The target is the bacterial large ribosomal subunit protein bL17.

Target sequence: MRHRKNVLKLGRTPSHRRALLANLAAALIIYKKIKTTTVKAKALRSFIERLITKARRGDLHSRKIILKYIPRKDVVRELVDEIAPKYADRPGGYTRITKIGQRRSDAADMALIELVGFEGVYKKRKEKSEKDRKKRKEKKEKEMKEAEKHAEETQLSEVEKSEKEKKE

Starting binder sequence: HYDPEEVEEAREVFEKLGLADEFDELIARGLTEDEFDVIIALRTMFILAEDEGISKEEARQEIEEVIEEINQ

Predicted complex (target, then binder):
């Protein structure tokens, strides 16, 4: 009987639905806010807040326990090393749920769940991306104006066209 | 369409919490796919609560809140 591979005491393997909370938690940790149904948001709140409380301890035992429930080392590292320390003075209430109405297709009650105190992180990342795009546009405009001084405007336009076609 | 193994495993948890009747009523009434996903996932919440040493009564109250949301 020792070579029995069926873990007899359990009788069953965990289902894919066991990963539901782990996947939602990972998304919340990565993106700092997510949209889901109100029922899922409430279940996720209970799950993630318990894991954040453990993450505040920061010891190896707590990391091992969190990994049991979210088996992604990168996500657990972010939770323990970057997210949880910001809640050192907060004994709970790490998430906020805002009801955002019903989805028209199936009338599901939808909610936004977010990590308290991380609203600026999402905003800063978006602003940096827009800044980089604006900087590129301004640089191109300056190059075109300088080229006009040399009466090479048509030439530059054709070069840019060729480079664009080449990148496809 | 519910997986019988998932239903049995979830029922065992609800039974430990004194919520077996509530579970059976939810299954008999019929759940949406999202509601069933949440009900099955509550097993993970209970297992985590046991690991923390949280009382069965506290774990029961948390799960009852989710059930109430489903019933609304």

All structures and outcomes here are computed predictions, not laboratory measurements.

## Round 1: Ile40Tyr

Ile40Tyr, in the binder's third helix, leaves predicted binding about the same. Isoleucine rests against target Arg17, while tyrosine also reaches target Arg18 and hydrogen bonds to it. The added contacts bring no clear benefit, and the starting design remains the running best.

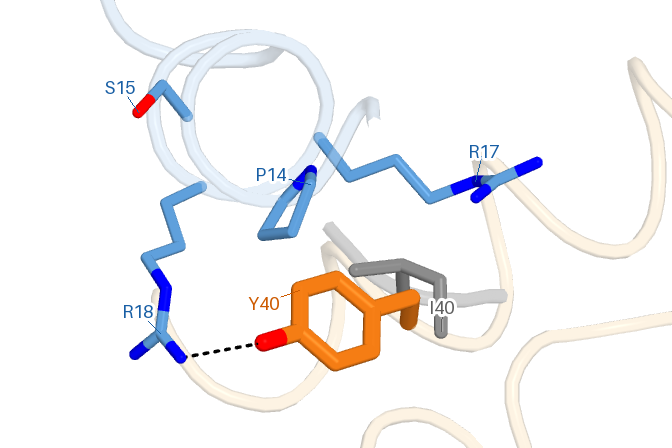
Ile40Tyr near target Arg17 and Arg18, with the old side chain in gray, the new one in orange and target residues in blue. Here and below, any dashes link polar atoms that lie close in one sampled model; the discussion ignores those that don't recur across predictions.

## Round 2: Thr44Met

Thr44Met, one turn along the same helix, makes no appreciable predicted difference and is set aside. Both side chains lie against target Phe47 and Tyr69, so the longer, more hydrophobic methionine finds no new partner.

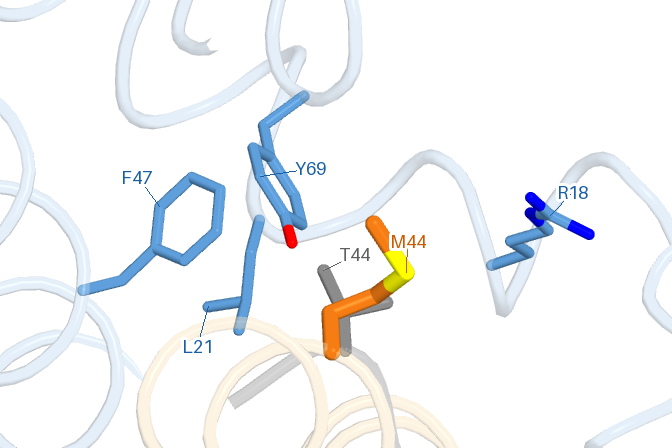
Thr44Met beside target Leu21, Phe47 and Tyr69.

## Round 3: Glu6Arg

Glu6Arg, in the first helix, is predicted to impair binding. Glutamate hydrogen bonds to target Ser15 and forms a salt bridge with target Arg17. With arginine the model cannot place the binder reliably, plausibly because attraction has become repulsion. Glutamate stays.

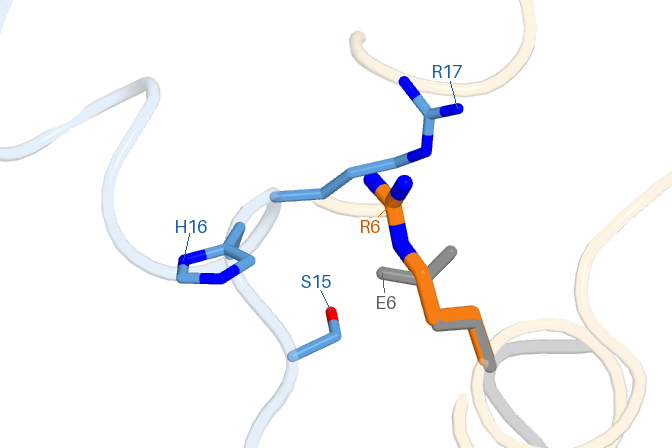
Glu6Arg overlaid on the earlier pose, near target Ser15, His16 and Arg17.

## Round 4: Leu48Tyr

Leu48Tyr, in the third helix, is a predicted loss and is dropped. Leucine nestles among target Phe47, Arg50, Leu51 and Tyr69, whereas the variant has no dependable docking position. Tyrosine's shape or polar hydroxyl may suit this largely hydrophobic patch poorly.

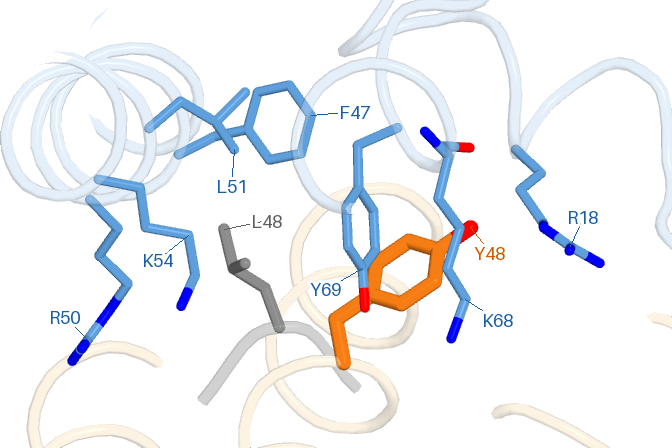
Leu48Tyr overlaid on the earlier pose, among target Phe47, Arg50, Leu51 and Tyr69.

## Round 5: Glu9Tyr

With Glu9Tyr in the first helix, the design is less likely to bind, by the model. This glutamate has no consistent target partner in the running best, and the variant's placement is uncertain, so contacts do not explain the loss. Glutamate is retained.

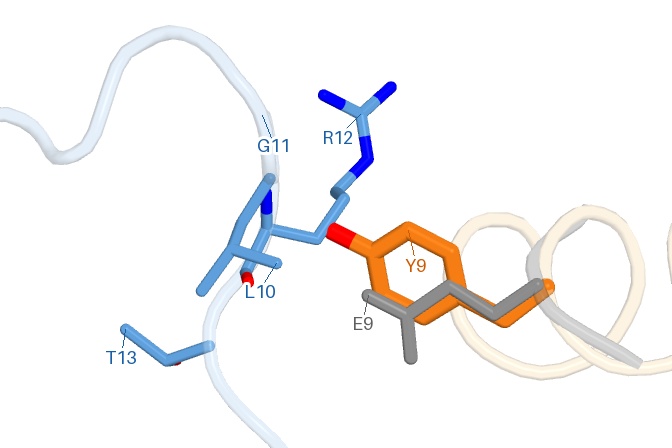
Glu9Tyr overlaid on the earlier pose, near target Leu10 through Thr13.

## Round 6: Glu58Gln

Glu58Gln, in the fourth helix, is predicted to be about neutral and is not kept. Either side chain only grazes target Arg50, which may be why removing the charge matters little.

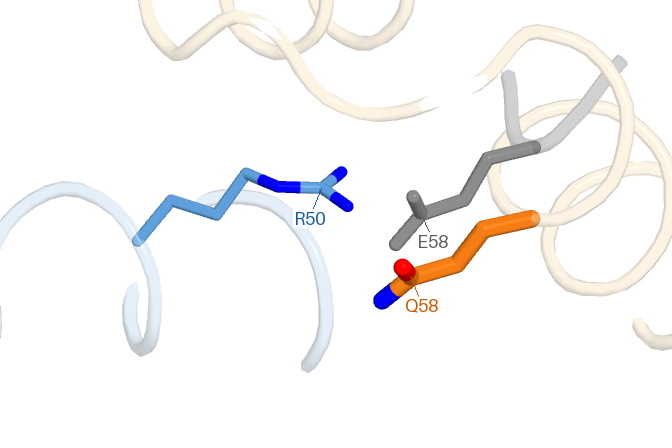
Glu58Gln near target Arg50.

## Round 7: Asp34Glu, Ile40Tyr, Thr44Met and Leu48Phe

Together, the third-helix substitutions Asp34Glu, Ile40Tyr, Thr44Met and Leu48Phe give a predicted gain, and all four enter the running best. The longer Glu34 keeps the salt bridge to target Lys40 and adds one to target Arg103, although it approaches the target's negative Asp106. Binder Tyr40 again reaches target Arg18.

Binder Met44 touches target Tyr69, and binder Phe48 lies against target Arg50, Leu51 and Tyr69. Neither retains the contact with target Phe47. Elsewhere, binder Glu33 gains a salt bridge to target Arg17, and binder Glu62 meets target Ser46. No single substitution can take the credit, though Ile40Tyr and Thr44Met are each neutral alone.

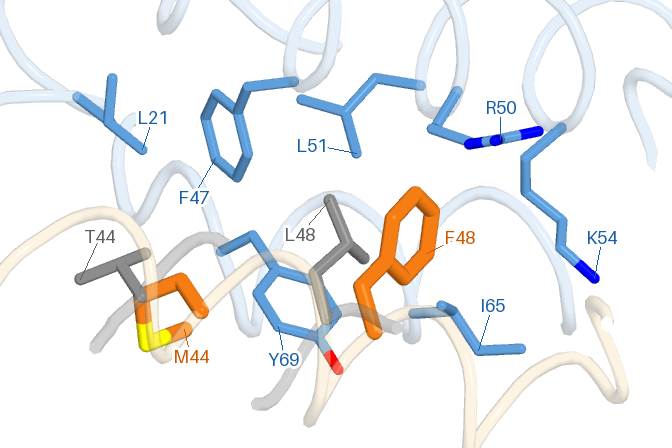
Leu48Phe and Thr44Met among target Phe47, Arg50, Leu51 and Tyr69.

## Round 8: Ile47Ala

Ile47Ala, in the third helix, is predicted to improve binding and is carried forward. Isoleucine only brushes target Tyr69, whereas alanine's backbone hydrogen bonds to it. Binder Met44 also gains contact with target Phe47, and binder Glu52 with target Arg50. The smaller side chain may let the helix settle closer.

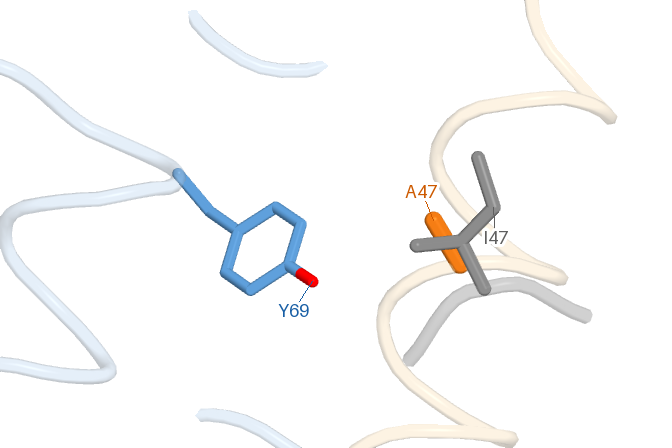
Ile47Ala beside target Tyr69.

## Round 9: Tyr40Trp

Tyr40Trp brings a large predicted loss and is discarded. Tryptophan stays against target Arg17 but loses tyrosine's packing and hydrogen bond with target Arg18. Binder Glu52 also parts from target Arg50, suggesting that the bulkier ring shifts the third helix.

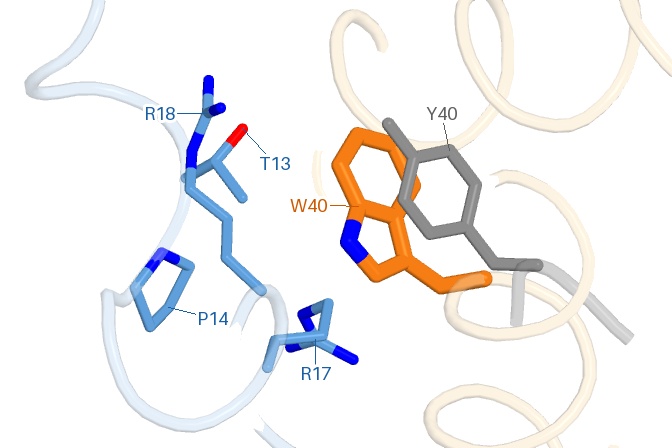
Tyr40Trp near target Pro14, Arg17 and Arg18.

## Round 10: Val38Lys

By the model, Val38Lys in the third helix makes the design far less likely to bind. Valine fits against target Val39 and Lys40, and no reliable complex emerges with lysine. A long, positive side chain probably suits neither the hydrophobic contact nor the neighboring charge. Valine stays.

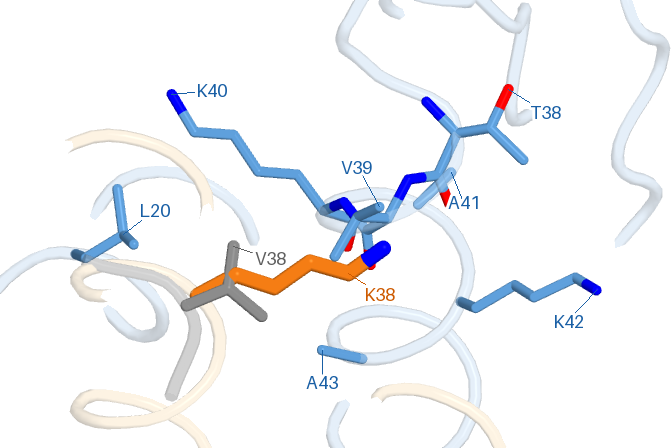
Val38Lys overlaid on the earlier pose, near target Val39 and Lys40.

## Round 11: Ile70Trp

Ile70Trp, near the end of the fourth helix, is predicted to impair binding severely and is dropped. Isoleucine leans on target Val39, while the variant cannot be docked with confidence. The indole ring may be too large for this contact.

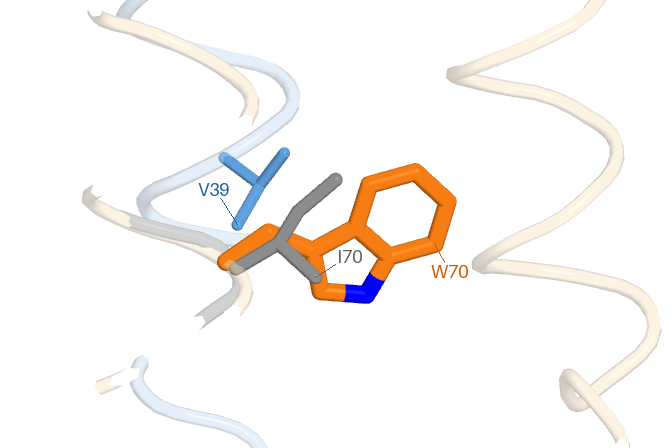
Ile70Trp beside target Val39.

## Round 12: Glu5Asp

Predicted binding is essentially unchanged by Glu5Asp in the first helix, so the running best stands. Glutamate's salt bridge to target Lys9 gives way to a glancing contact with target Arg4, suggesting that this bridge contributes little.

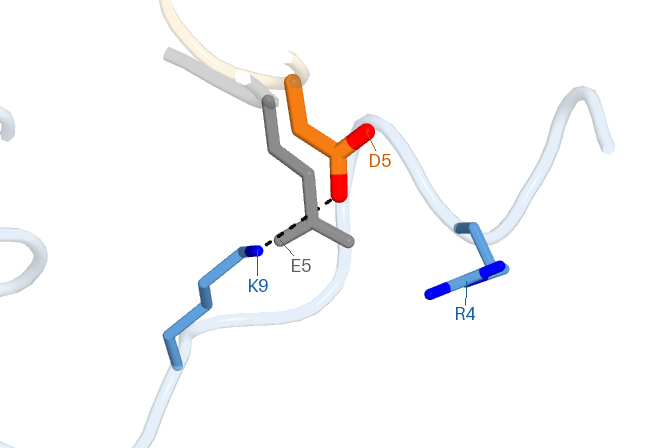
Glu5Asp near target Arg4 and Lys9.

## Round 13: Ile54Asp

Ile54Asp, in the loop between the third and fourth helices, yields a large predicted gain and joins the running best. Isoleucine simply rests on target Arg50, while aspartate forms a salt bridge with it, likely a better match for the charged guanidinium group.

Nearby packing also changes. Binder Leu42 meets target Ala43, and binder Met45 reaches target Phe47 and Arg50. Binder Phe48 loses contact with target Phe47, as does binder Glu52 with target Arg50. The gain may reflect both the charge pair and this rearrangement.

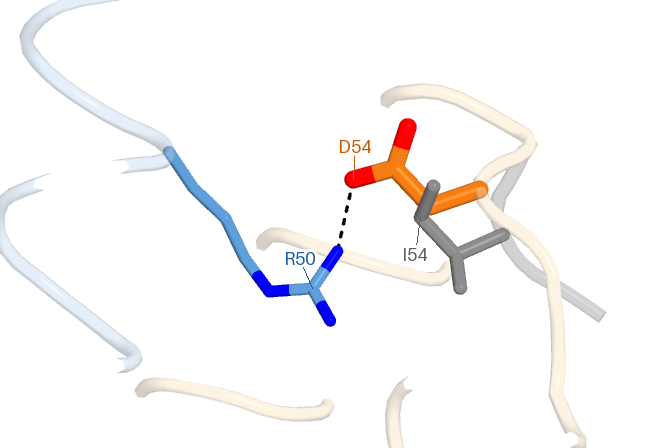
Ile54Asp beside target Arg50.

## Round 14: Met44Val, Phe48Tyr, Glu65Asp and Glu69Lys

Combining Met44Val, Phe48Tyr, Glu65Asp and Glu69Lys produces a large predicted loss, and none is kept. In the running best, Met44 touches target Ala22 and Phe47, while Phe48 sits among target Arg50, Leu51, Lys54, Ile65 and Tyr69. On the fourth helix, binder Glu65 and Glu69 form salt bridges with target Arg45 and Lys42, respectively.

The variant's binding geometry is unresolved. Shortened side chains, the added hydroxyl and the reversed charge could each contribute, but their effects cannot be separated.

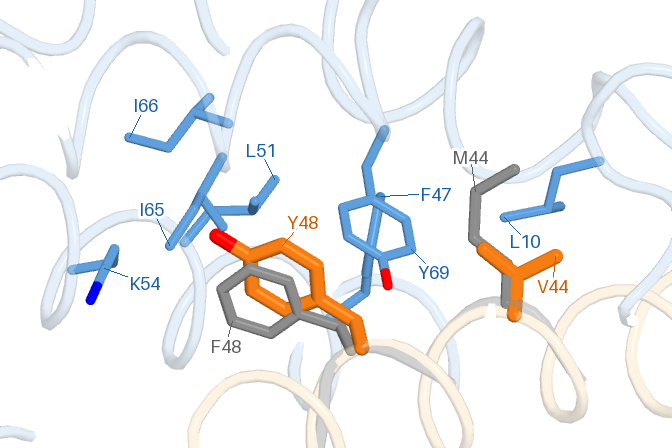
Phe48Tyr and Met44Val overlaid on the earlier pose, among target Phe47, Leu51, Ile65 and Tyr69.

## Round 15: Asp37Tyr

Asp37Tyr, in the third helix, is predicted to impair binding greatly. Aspartate lies against target Arg17 and forms a salt bridge with it, and the model finds no convincing arrangement with tyrosine. Lost charge and added bulk are both plausible causes. Aspartate stays.

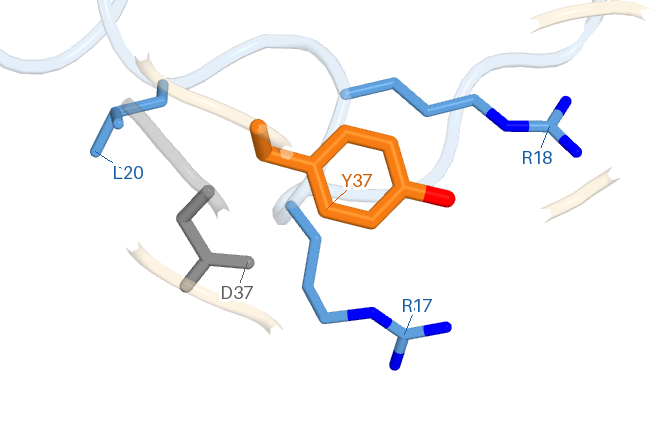
Asp37Tyr near target Arg17, Arg18 and Leu20.

## Round 16: Lys16Leu, Phe36Leu, Leu42Lys and Glu69Lys

With Lys16Leu, Phe36Leu, Leu42Lys and Glu69Lys, the design is much less likely to bind, by the model, and the set is discarded. Binder Lys16, in the first helix, has no stable target contact. Binder Phe36 and Leu42 touch target Arg17 and Ala43, respectively, and binder Glu69 pairs with target Lys42.

The variant has no trustworthy placement. New lysines facing a basic surface may be unfavorable, but Glu69Lys, shared with round 14, is isolated in neither round.

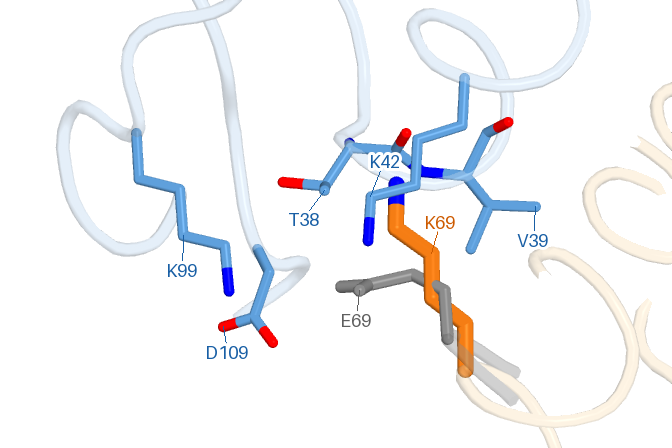
Glu69Lys overlaid on the earlier pose, near target Thr38, Val39, Lys42 and Asp109.

## Round 17: Tyr40Phe

Tyr40Phe gives a predicted gain and becomes part of the running best. Phenylalanine keeps the ring against target Arg17 and Arg18 while giving up the hydrogen bond to Arg18. The hydroxyl therefore appears dispensable, though the contacts do not show why removing it helps.

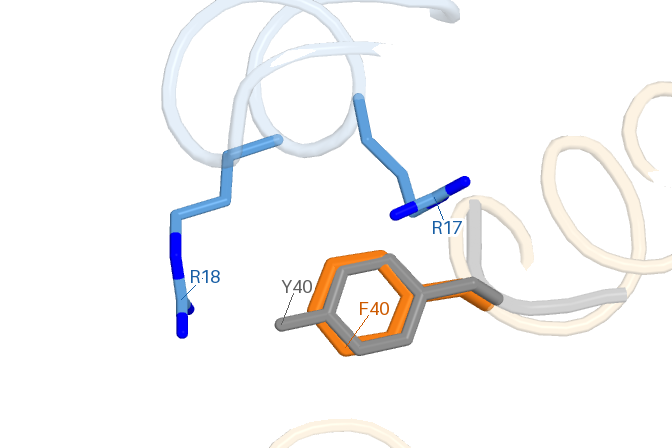
Tyr40Phe beside target Arg17 and Arg18.

## Round 18: Glu52Asp

Glu52Asp, at the end of the third helix, is a large predicted loss and is not adopted. Both acids touch target Lys54 and form a salt bridge with it. Aspartate's shorter reach might strain that pairing, but the contacts alone do not account for the result.

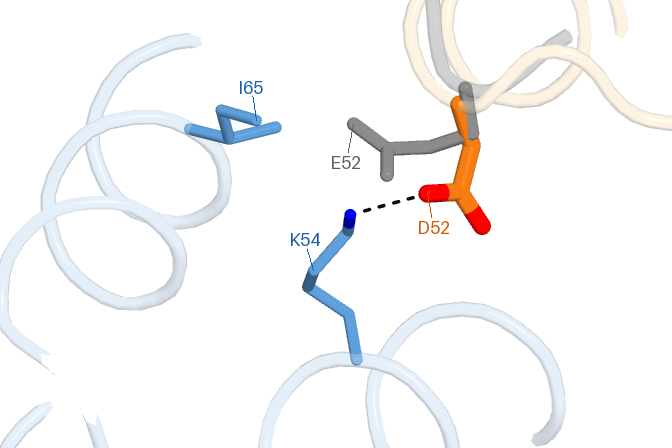
Glu52Asp near target Lys54 and Ile65.

## The overall best design

The design from round 17 is the overall best, a large predicted gain over the start. It carries Asp34Glu, Ile40Phe, Thr44Met, Ile47Ala, Leu48Phe and Ile54Asp.

Final binder sequence: HYDPEEVEEAREVFEKLGLADEFDELIARGLTEEEFDVIFALRMMFAFAEDEGDSKEEARQEIEEVIEEINQ

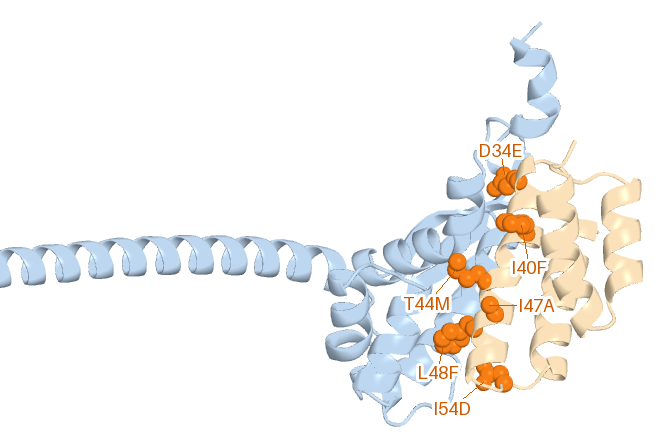
The final complex, with the target in pale blue, the binder in pale orange and side chains that differ from the start as orange spheres.

## What the predictions favor

The predictions favor a hydrophobic face on the binder's third helix, ringed by acids that meet the target's arginines and lysines. Binder Ala41, Met44, Met45 and Phe48 cover the patch around target Leu21, Phe47, Leu51 and Tyr69, with a small alanine preferred over isoleucine at binder position 47. Phenylalanine is the favored residue at binder position 40, against target Arg17 and Arg18, while the binder's aliphatic Val38 and Ile70 suit target Val39.

Among the binder's acids, the clearest support is for Asp54 facing target Arg50, Glu6 and Asp37 facing target Arg17, and the full length of Glu52 facing target Lys54. Binder Glu34, Asp51, Glu62, Glu65 and Glu69 add modelled salt bridges whose individual value is untested.

On the binder, the predictions argue against positive charge at positions 6 and 38, tryptophan at 40 and 70, tyrosine at 9, 37 and 48, and shortening the glutamate at 52.